Redesigning an antibody against a blue light sensor protein

The target is a blue light sensor protein from the Telluria group of bacteria, possibly just one domain of it: MSINQLVYVSQAVRKMSVDDLRDIHAQARSNNELVDVTGSLFYNGGWFLQVLEGPAPTLSKLYQKIERDPRHKNSRVLYNEPASFRTFPRWNMNMTNLDERQADKYDELVEVMEAVRANRKIGSASPAVTLLKIFKG

The starting binder is an antibody Fv: VH: DVQLQESGPSLVKPSQTLSLTCSVTGDSVEYQGWSWIRKFPGNRLEYMGYVSGLGDTEYNPSLKSRISITRDTSKNQYYLDLNSVTTEDTATYYCANLQLDYWGQGTLVTVSA VL: DIVLTQSPATLSVTPGNSVSLSCRASQSVRDFLHWYQQKSHESPRLLIKAASVLESGIPSRFSGSGSGTDFTLSINSVETEDFGMYFCQQLLDPPDTFGGGTKLEIK

Modelled complex:
């Protein structure tokens, strides 16, 4: 079974409100269940980082809708590669707000977000690859 | 500081193809979305279409049989081709990023015999 | 296609006074609406995103409000640099469409 993993970053247009978070989550759940897409959405300091997993044509159509959503800007693809498994197979587009930090693996995710904002690698790896490794094991 | 610059002919004859180039500096055309917009005489704006950060395109249905938007990541450029033009295609053409917060200066293209 | 109707077509104002520009959509666009300014011989300039979010670098005298079908761009204490054309754009239902514009001119 062939899927892609798509990772993208974008900037929030304004400080996130409860209604904004609710809307993003509700729409992501609806679209993902209908089109066989899984993933996770991370928010930190005015930036979104999202993983989408599913068939490549499906991700393309979904990303066109996401890319145009006025609640964020400067959307940039960080990673889009074939994979034989899903990193988030049980996640129905759960959103994680890293501003309300917890100690464990979320410290590593904040480092990923900082590297994305700085447009730098983490060691020799891209931030997107680092993100996917955090949740693989 | 992203900058966009349109280039191409200022005069095109009816039935020909209008071809424009947008040169991007300060950022990459790869992995982001890029748009073409035109402004007709009389201040009417029309969104023509875009190429997505994944390389897919979406076009205004009024143009979909005639329009092509492509990119060349090695030159850091993206392009507009509009086939079979008529005098109704006379307009100022703008390239812009997908979110329309960065625009080129615009280039007037006149279609006349 | 969603039609955006802007009114008035022309608005004359003395600098220092406040104005409101209207954009009405033929069907709900939720808050998927942007506002642009275009001065003569310049490219459009994004002012307001998502009906009400001020773009970085835009003076705070500009504000946007509304949702659904009725939207307003407000300029408090108009300055001489504010004269020009103003357009709204909807982004909810493809194809994206623009309003016909409001010309803001000196009284």
């Amino acid at each position: 079974m062939s899927i892609n993993q798509l990772v993208y970053v974008s900037q929030a247009v304004r400080k996130m409100s409860v209604d904004d978070l609710r809307d993003i989550h509700a729409q992501a759940r609806s679209n993902n269940e209908l089109v066989d897409v899984t993933g996770s959405l991370f928010y930190n300091g005015g930036w979104f980082l999202q993983v989408l997993e599913g068939p490549a044509p499906t991700l393309s159509k979904l990303y066109q809708k996401i890319e145009r959503d006025p609640r964020h800007k400067n959307s940039r693809v960080l990673y889009n590669e074939p994979a034989s498994f899903r990193t988030f197979p049980r996640w129905n587009m759960n959103m994680t707000n890293l501003d309300e930090r917890q100690a464990d693996k979320y410290d590593e995710l904040v480092e990923v977000m900082e590297a994305v904002r700085a447009n730098r690698k983490i060691g020799s790896a891209s931030p997107a690859v680092t993100l996917l490794k955090i949740f693989k094991g | 500081d992203v900058q966009l610059q349109e280039s191409g002919p200022s005069l095109v004859k009816p039935s020909q193809t209008l071809s424009l180039t947008c040169s991007v500096t300060g950022d990459s055309v790869e992995y982001q979305g890029w748009s073409w917009i035109r402004k007709f005489p009389g201040n009417r704006l029309e969104y023509m279409g875009y190429v997505s950060g994944l390389g897919d395109t979406e076009y205004n249905p009024s143009l979909k049989s005639r329009i092509s938007i492509t990119r060349d990541t090695s030159k850091n450029q993206y392009y507009l081709d509009l086939n079979s033009v008529t005098t109704e295609d006379t307009a100022t053409y703008y390239c812009a990023n997908l979110q329309l917060d960065y625009w080129g200066q615009g280039t007037l293209v006149t279609v006349s015999a | 296609d969603i039609v955006l109707t802007q009114s008035p077509a022309t608005l004359s104002v003395t600098p220092g006074n406040s104005v409101s520009l209207s954009c009405r959509a033929s069907q709900s666009v939720r808050d998927f609406l942007h506002w642009y300014q275009q001065k003569s011989h310049e490219s459009p300039r994004l002012l307001i995103k998502a009906a009400s979010v001020l773009e970085s670098g835009i003076p705070s005298r500009f504000s946007g409000s509304g949702s659904g079908t009725d939207f307003t761009l407000s300029i408090n204490s108009v300055e001489t640099e504010d004269f020009g054309m103003y357009f709204c754009q909807q982004l909810l239902d493809p194809p994206d469409t623009f309003g016909g514009g409001t010309k803001l001119e000196i009284k």

Numbering runs sequentially along each chain. Antibody residues are marked heavy or light, and unmarked residues belong to the target. All structures and binding effects here are computed, not measured.

The site spans a helix carrying S60, Y63, Q64, E67 and R68, the following loop from D69 to S75, and strand residues L6, R76, V77, L78 and N80, with V13 and R14 on another loop. At the start, heavy L54 nestles among L6, Y63, V77 and N80, heavy CDR-H3 lies over E67 and R68, and light D96 forms a salt bridge with R68. Each mutant is compared with the working design, the best one so far.

What does heavy Y31→Q do in CDR-H1? It comes out behind in the prediction and is dropped. The tyrosine rests against V77 and makes a backbone-to-backbone hydrogen bond with it, whereas the glutamine only grazes S75 and R76. Heavy D27 and heavy Q32 also lose R76, and heavy L54 loses L6. In this setting, the ring seems to help seat the loop along the strand.

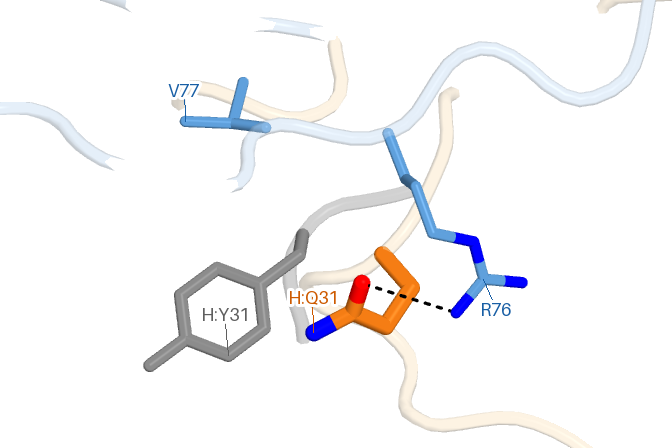
Heavy Y31→Q beside R76 and V77, with the old side chain gray, the new one orange and target residues blue. Dashes in these pictures mark polar contacts in a single prediction; the text counts only contacts that most of the models share.

How does light P94→L fare in CDR-L3? It is predicted to be advantageous and enters the working design. The proline has no steady contact, but leucine reaches R68, whose long aliphatic stem suits a nonpolar neighbor. Hydrogen bonds also appear from the light L91 backbone to R68 and from heavy Q99 to the H72 backbone, so a better seating of nearby loops may contribute.

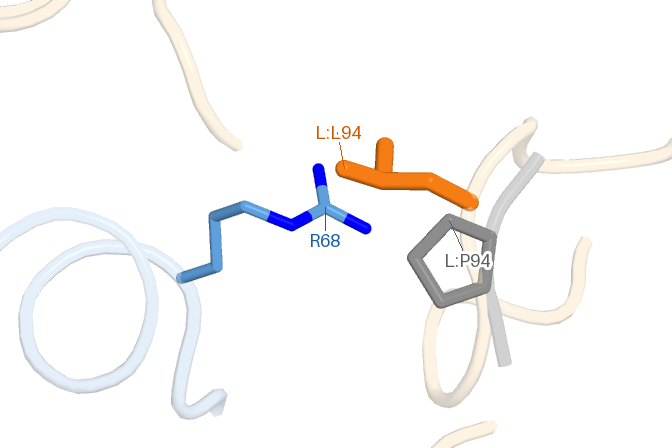
Light P94→L next to R68.

What about heavy G33→S/Q99→K/D101→Y, across CDR-H1 and CDR-H3? The predicted effect is strongly negative, and the model cannot place the antibody reliably. Heavy G33 and heavy D101 only brush E67 and N74, respectively, but heavy Q99 hydrogen-bonds to the backbone of E67, D69 and H72. Lysine could struggle to reproduce the amide's bonding pattern, though the blame cannot be assigned to one replacement.

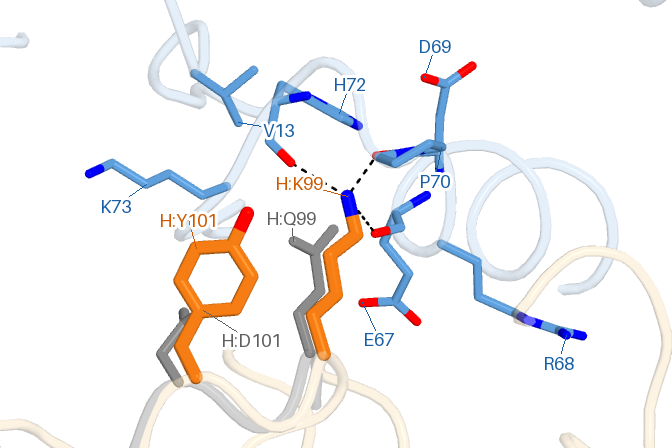
Heavy Q99→K/D101→Y near target residues including E67, D69, H72 and K73.

Does heavy Y31→Q behave differently with light L94 present? It falls far behind in the prediction. The glutamine hydrogen-bonds to R76 but again gives up the backbone pairing and packing with V77. Although heavy D56 gains contact with Q64, heavy Q32 loses R76 and heavy L54 loses L6 and N80. The new bond appears to be poor compensation for loosening the grip on the strands.

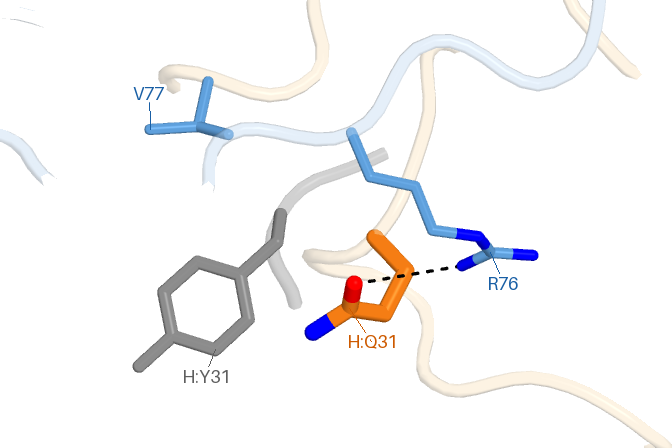
Heavy Y31→Q in the light L94 background, with R76 and V77.

What happens with heavy T57→S in CDR-H2? This is predicted to be very damaging. Both residues make only glancing contact with Q64, so direct interactions do not explain the size of the effect. Heavy Y50 trades its hydrogen bond to Q64 for simple packing, heavy Q99 loses H72, and light V53 loses R14. The branched threonine may help hold the local backbone in shape.

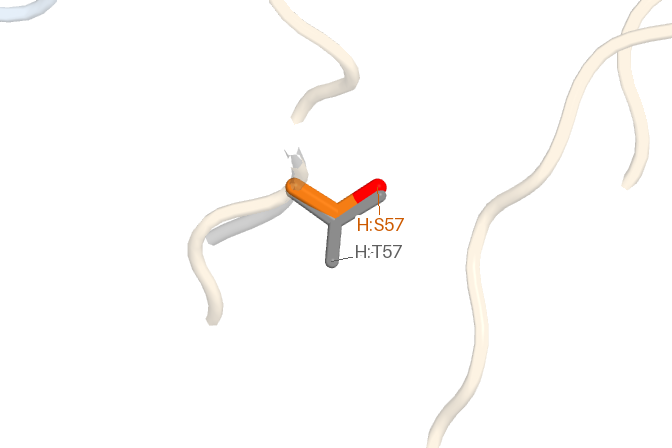
Heavy T57→S, with no target residue close enough to be drawn.

How does heavy G33→Q fare together with light S52→L in CDR-L2? The pair comes out far behind in the prediction. The glutamine lies against E67 and hydrogen-bonds to it and to the S75 backbone, while the leucine loses the serine's faint touch on R14. Heavy S52 gains a bond to E67, but heavy Y50 loses its bond to Q64, heavy L54 loses N80, and heavy Q99 loses D69. Filling the space beside the glycine may displace its neighbors, although the light replacement could share responsibility.

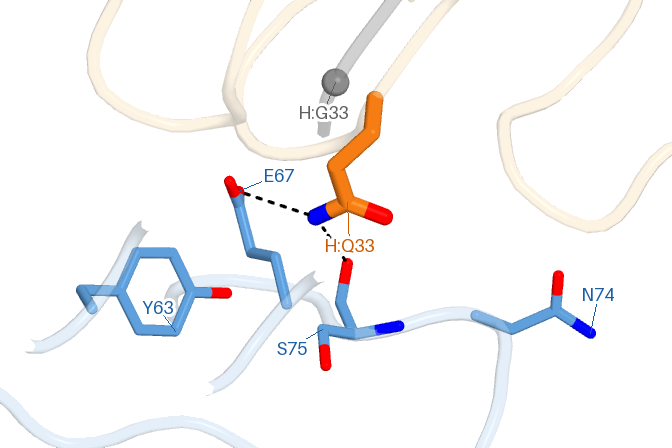
Heavy G33→Q among Y63, E67, N74 and S75.

What does heavy L98→Y do in CDR-H3? Its predicted effect is sharply negative. Leucine lies across E67 and R68. Tyrosine keeps E67 and reaches the backbone of N74 and S75 with hydrogen bonds, but leaves R68. Heavy Q32 loses R76, heavy Y50 its bond to Q64, and light V53 its contact with R14. The longer ring probably fits this central spot only by shifting the interface.

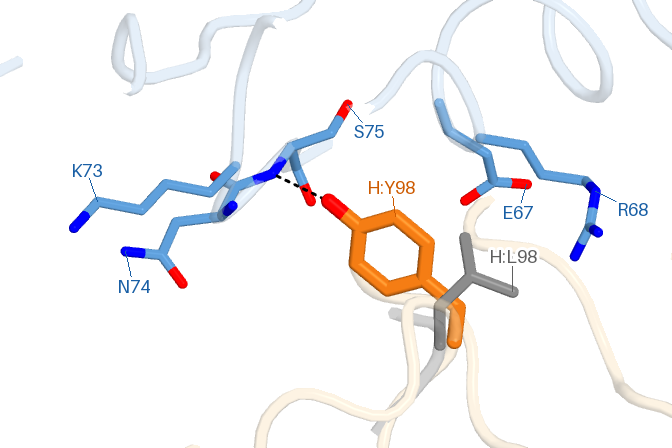
Heavy L98→Y with E67, R68, K73, N74 and S75.

And light D96→E in CDR-L3? It is predicted to be damaging. The salt bridge to R68 survives, but hydrogen bonds disappear between light L91 and R68, heavy Y50 and Q64, and heavy Q99 and H72. Charge alone seems insufficient, with the shorter aspartate holding R68 at a spacing that suits its neighbors.

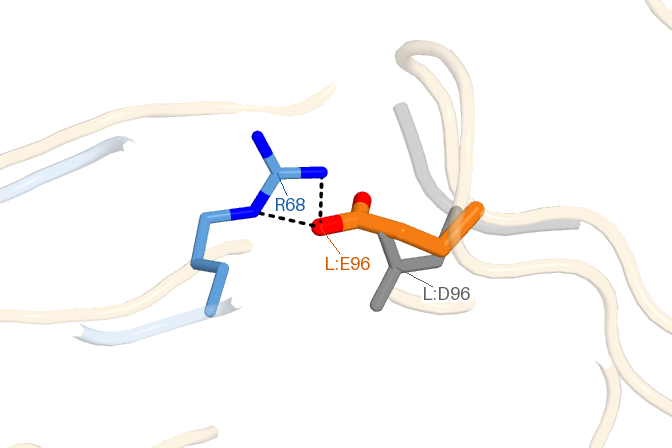
Light D96→E facing R68.

What comes of heavy T57→P? The mutant lands behind in the prediction. The backbone at heavy positions 56 and 57 now hydrogen-bonds to Q64, but heavy Y50 loses its own bond there. Heavy Q99 gains contact with K73 while losing D69 and H72. As with serine, removing the threonine seems to unsettle contacts well beyond its own position.

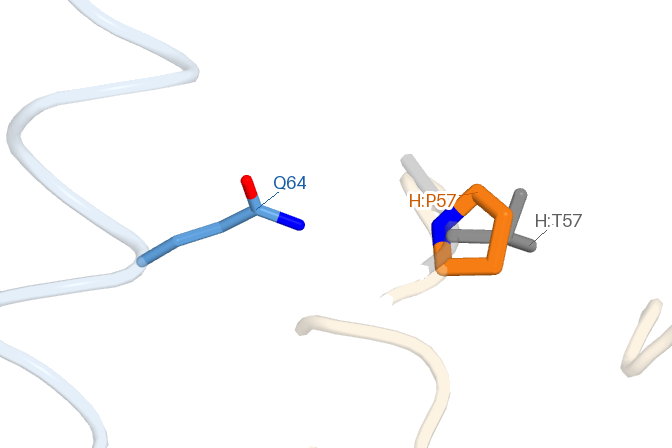
Heavy T57→P beside Q64.

How does heavy G33→R fare by itself? The prediction puts it far behind, with no dependable binding arrangement. Nearby E67 might look like a partner for arginine, but the glycine probably marks a spot with little spare room. That would fit all the mutants with a side chain here, though only this one isolates the position.

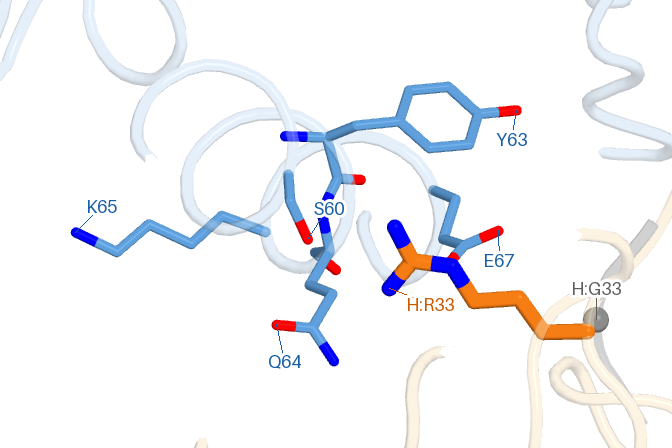
Heavy G33→R laid onto the working design's pose, near S60, Y63, Q64, K65 and E67.

What about heavy Q32→K/S52→N, in CDR-H1 and CDR-H2? The pair comes out ahead in the prediction, and both are carried forward. Lysine lies against R76 as the glutamine does. The serine only skims Q64 and E67, whereas asparagine presses against E67 and hydrogen-bonds to it, a natural role for an amide beside a carboxylate. The gain comes despite losing the heavy D27 salt bridge to R76, the heavy Y50 bond to Q64 and the heavy G53 backbone bond to E67. Asparagine is the more obvious contributor, but neither replacement is tested alone.

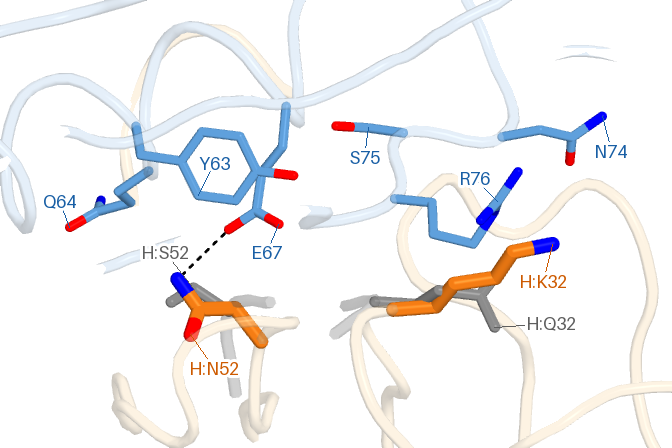
Heavy Q32→K/S52→N with target residues including Q64, E67 and R76.

What happens when heavy Y31→Q/G53→F is combined with light L91→Q in CDR-L3? The predicted effect is severely negative, and the model finds no convincing complex. Heavy G53 sits close to E67 and V77, where a phenyl ring may not fit. The replacements also alter residues whose backbones bond to V77 and R68, so the cause stays unresolved.

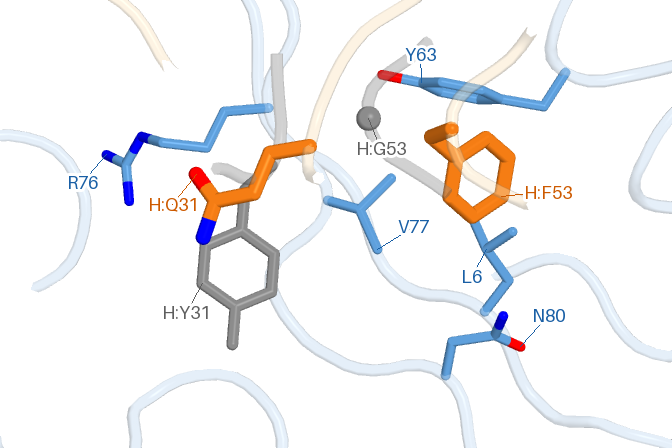
Heavy Y31→Q/G53→F near L6, Y63, R76, V77 and N80.

How does heavy L54→F fare alongside light L91→I/L94→I? This mutant is predicted to be highly damaging, and its placement on the target is uncertain. All the side chains stay hydrophobic but change shape. Phenylalanine may overfill the hollow between L6, Y63, V77 and N80, while isoleucine's branch near the backbone could disturb how light CDR-L3 meets R68. These possibilities cannot be separated here.

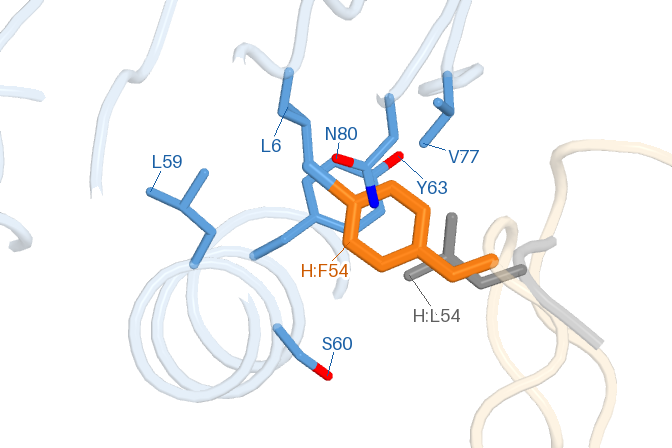
Heavy L54→F among L6, L59, S60, Y63, V77 and N80.

What does heavy Y31→Q/D56→I/E58→G do, across CDR-H1 and CDR-H2? Its predicted effect is positive, and all three replacements join the working design. This time the glutamine keeps the backbone pairing with V77, adds a side-chain bond to that backbone and leans on R76. Isoleucine exchanges the aspartate's hydrogen bond to S60 for packing against Q64, glycine largely withdraws from Q64, and heavy Y50 regains its bond there. Removing acidic side chains near the helix may ease the fit. The glutamine's value is unproven, but its contacts evidently depend on its surroundings.

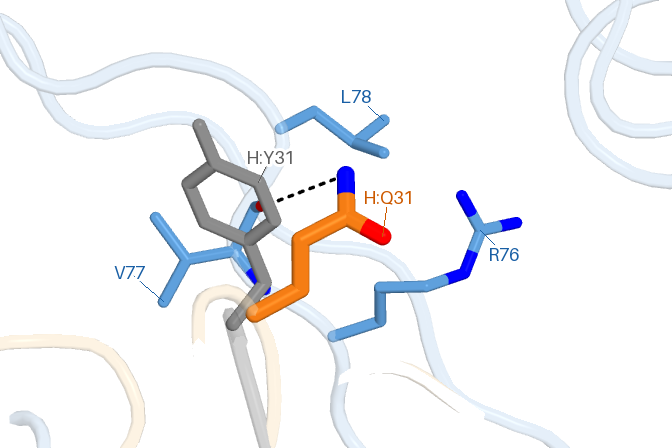
Heavy Y31→Q alongside R76, V77 and L78.

What about heavy I56→L/L98→G? It comes out behind in the prediction and is not kept. The new leucine touches S60 as well as Q64, but glycine gives up the packing against E67 and scarcely reaches R68. Light L91 also loses P70. A gap left at heavy position 98 is a plausible cause, though the replacements are tested together.

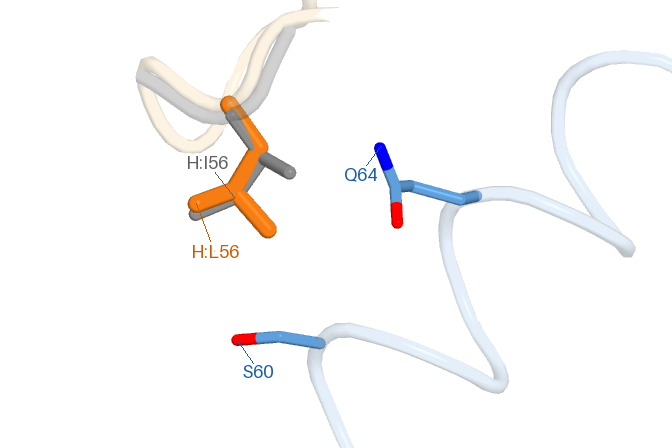
Heavy I56→L next to S60 and Q64.

The best design overall carries heavy Y31→Q/Q32→K/S52→N/D56→I/E58→G and light P94→L. It comes out far ahead of the start in the prediction, with a confidently modelled interface: VH: DVQLQESGPSLVKPSQTLSLTCSVTGDSVEQKGWSWIRKFPGNRLEYMGYVNGLGITGYNPSLKSRISITRDTSKNQYYLDLNSVTTEDTATYYCANLQLDYWGQGTLVTVSA VL: DIVLTQSPATLSVTPGNSVSLSCRASQSVRDFLHWYQQKSHESPRLLIKAASVLESGIPSRFSGSGSGTDFTLSINSVETEDFGMYFCQQLLDLPDTFGGGTKLEIK

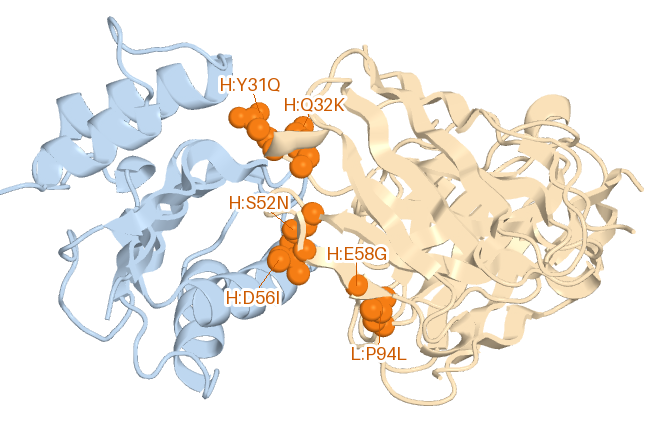
The final complex, with the target pale blue, the binder pale orange and side chains that differ from the start as orange spheres.

For this target, the predictions favor leucine at heavy 54 in the hollow formed by L6, Y63, V77 and N80, and another at heavy 98 against E67. They favor amides at heavy 52, bonding to E67, and heavy 99, bonding to the backbone of E67, D69 and H72. Heavy 31 should keep its backbone pairing with V77, which tyrosine provides and glutamine manages only in some company. Q64 suits heavy Y50, I56 and T57, and R68 suits the short acid of light D96. Light F32 and L91 cover P70, and light K49 and V53 cover V13. Leucine is preferred to proline at light 94, although its R68 contact is not evident in the final model.

The predictions argue against adding a side chain at heavy 33, replacing heavy T57, enlarging heavy L98 or lengthening light D96. From combined mutants, they also suggest caution with bulk at heavy 53 and 54 and with shrinking heavy L98. A new hydrogen bond seldom pays here when it displaces the contacts around it.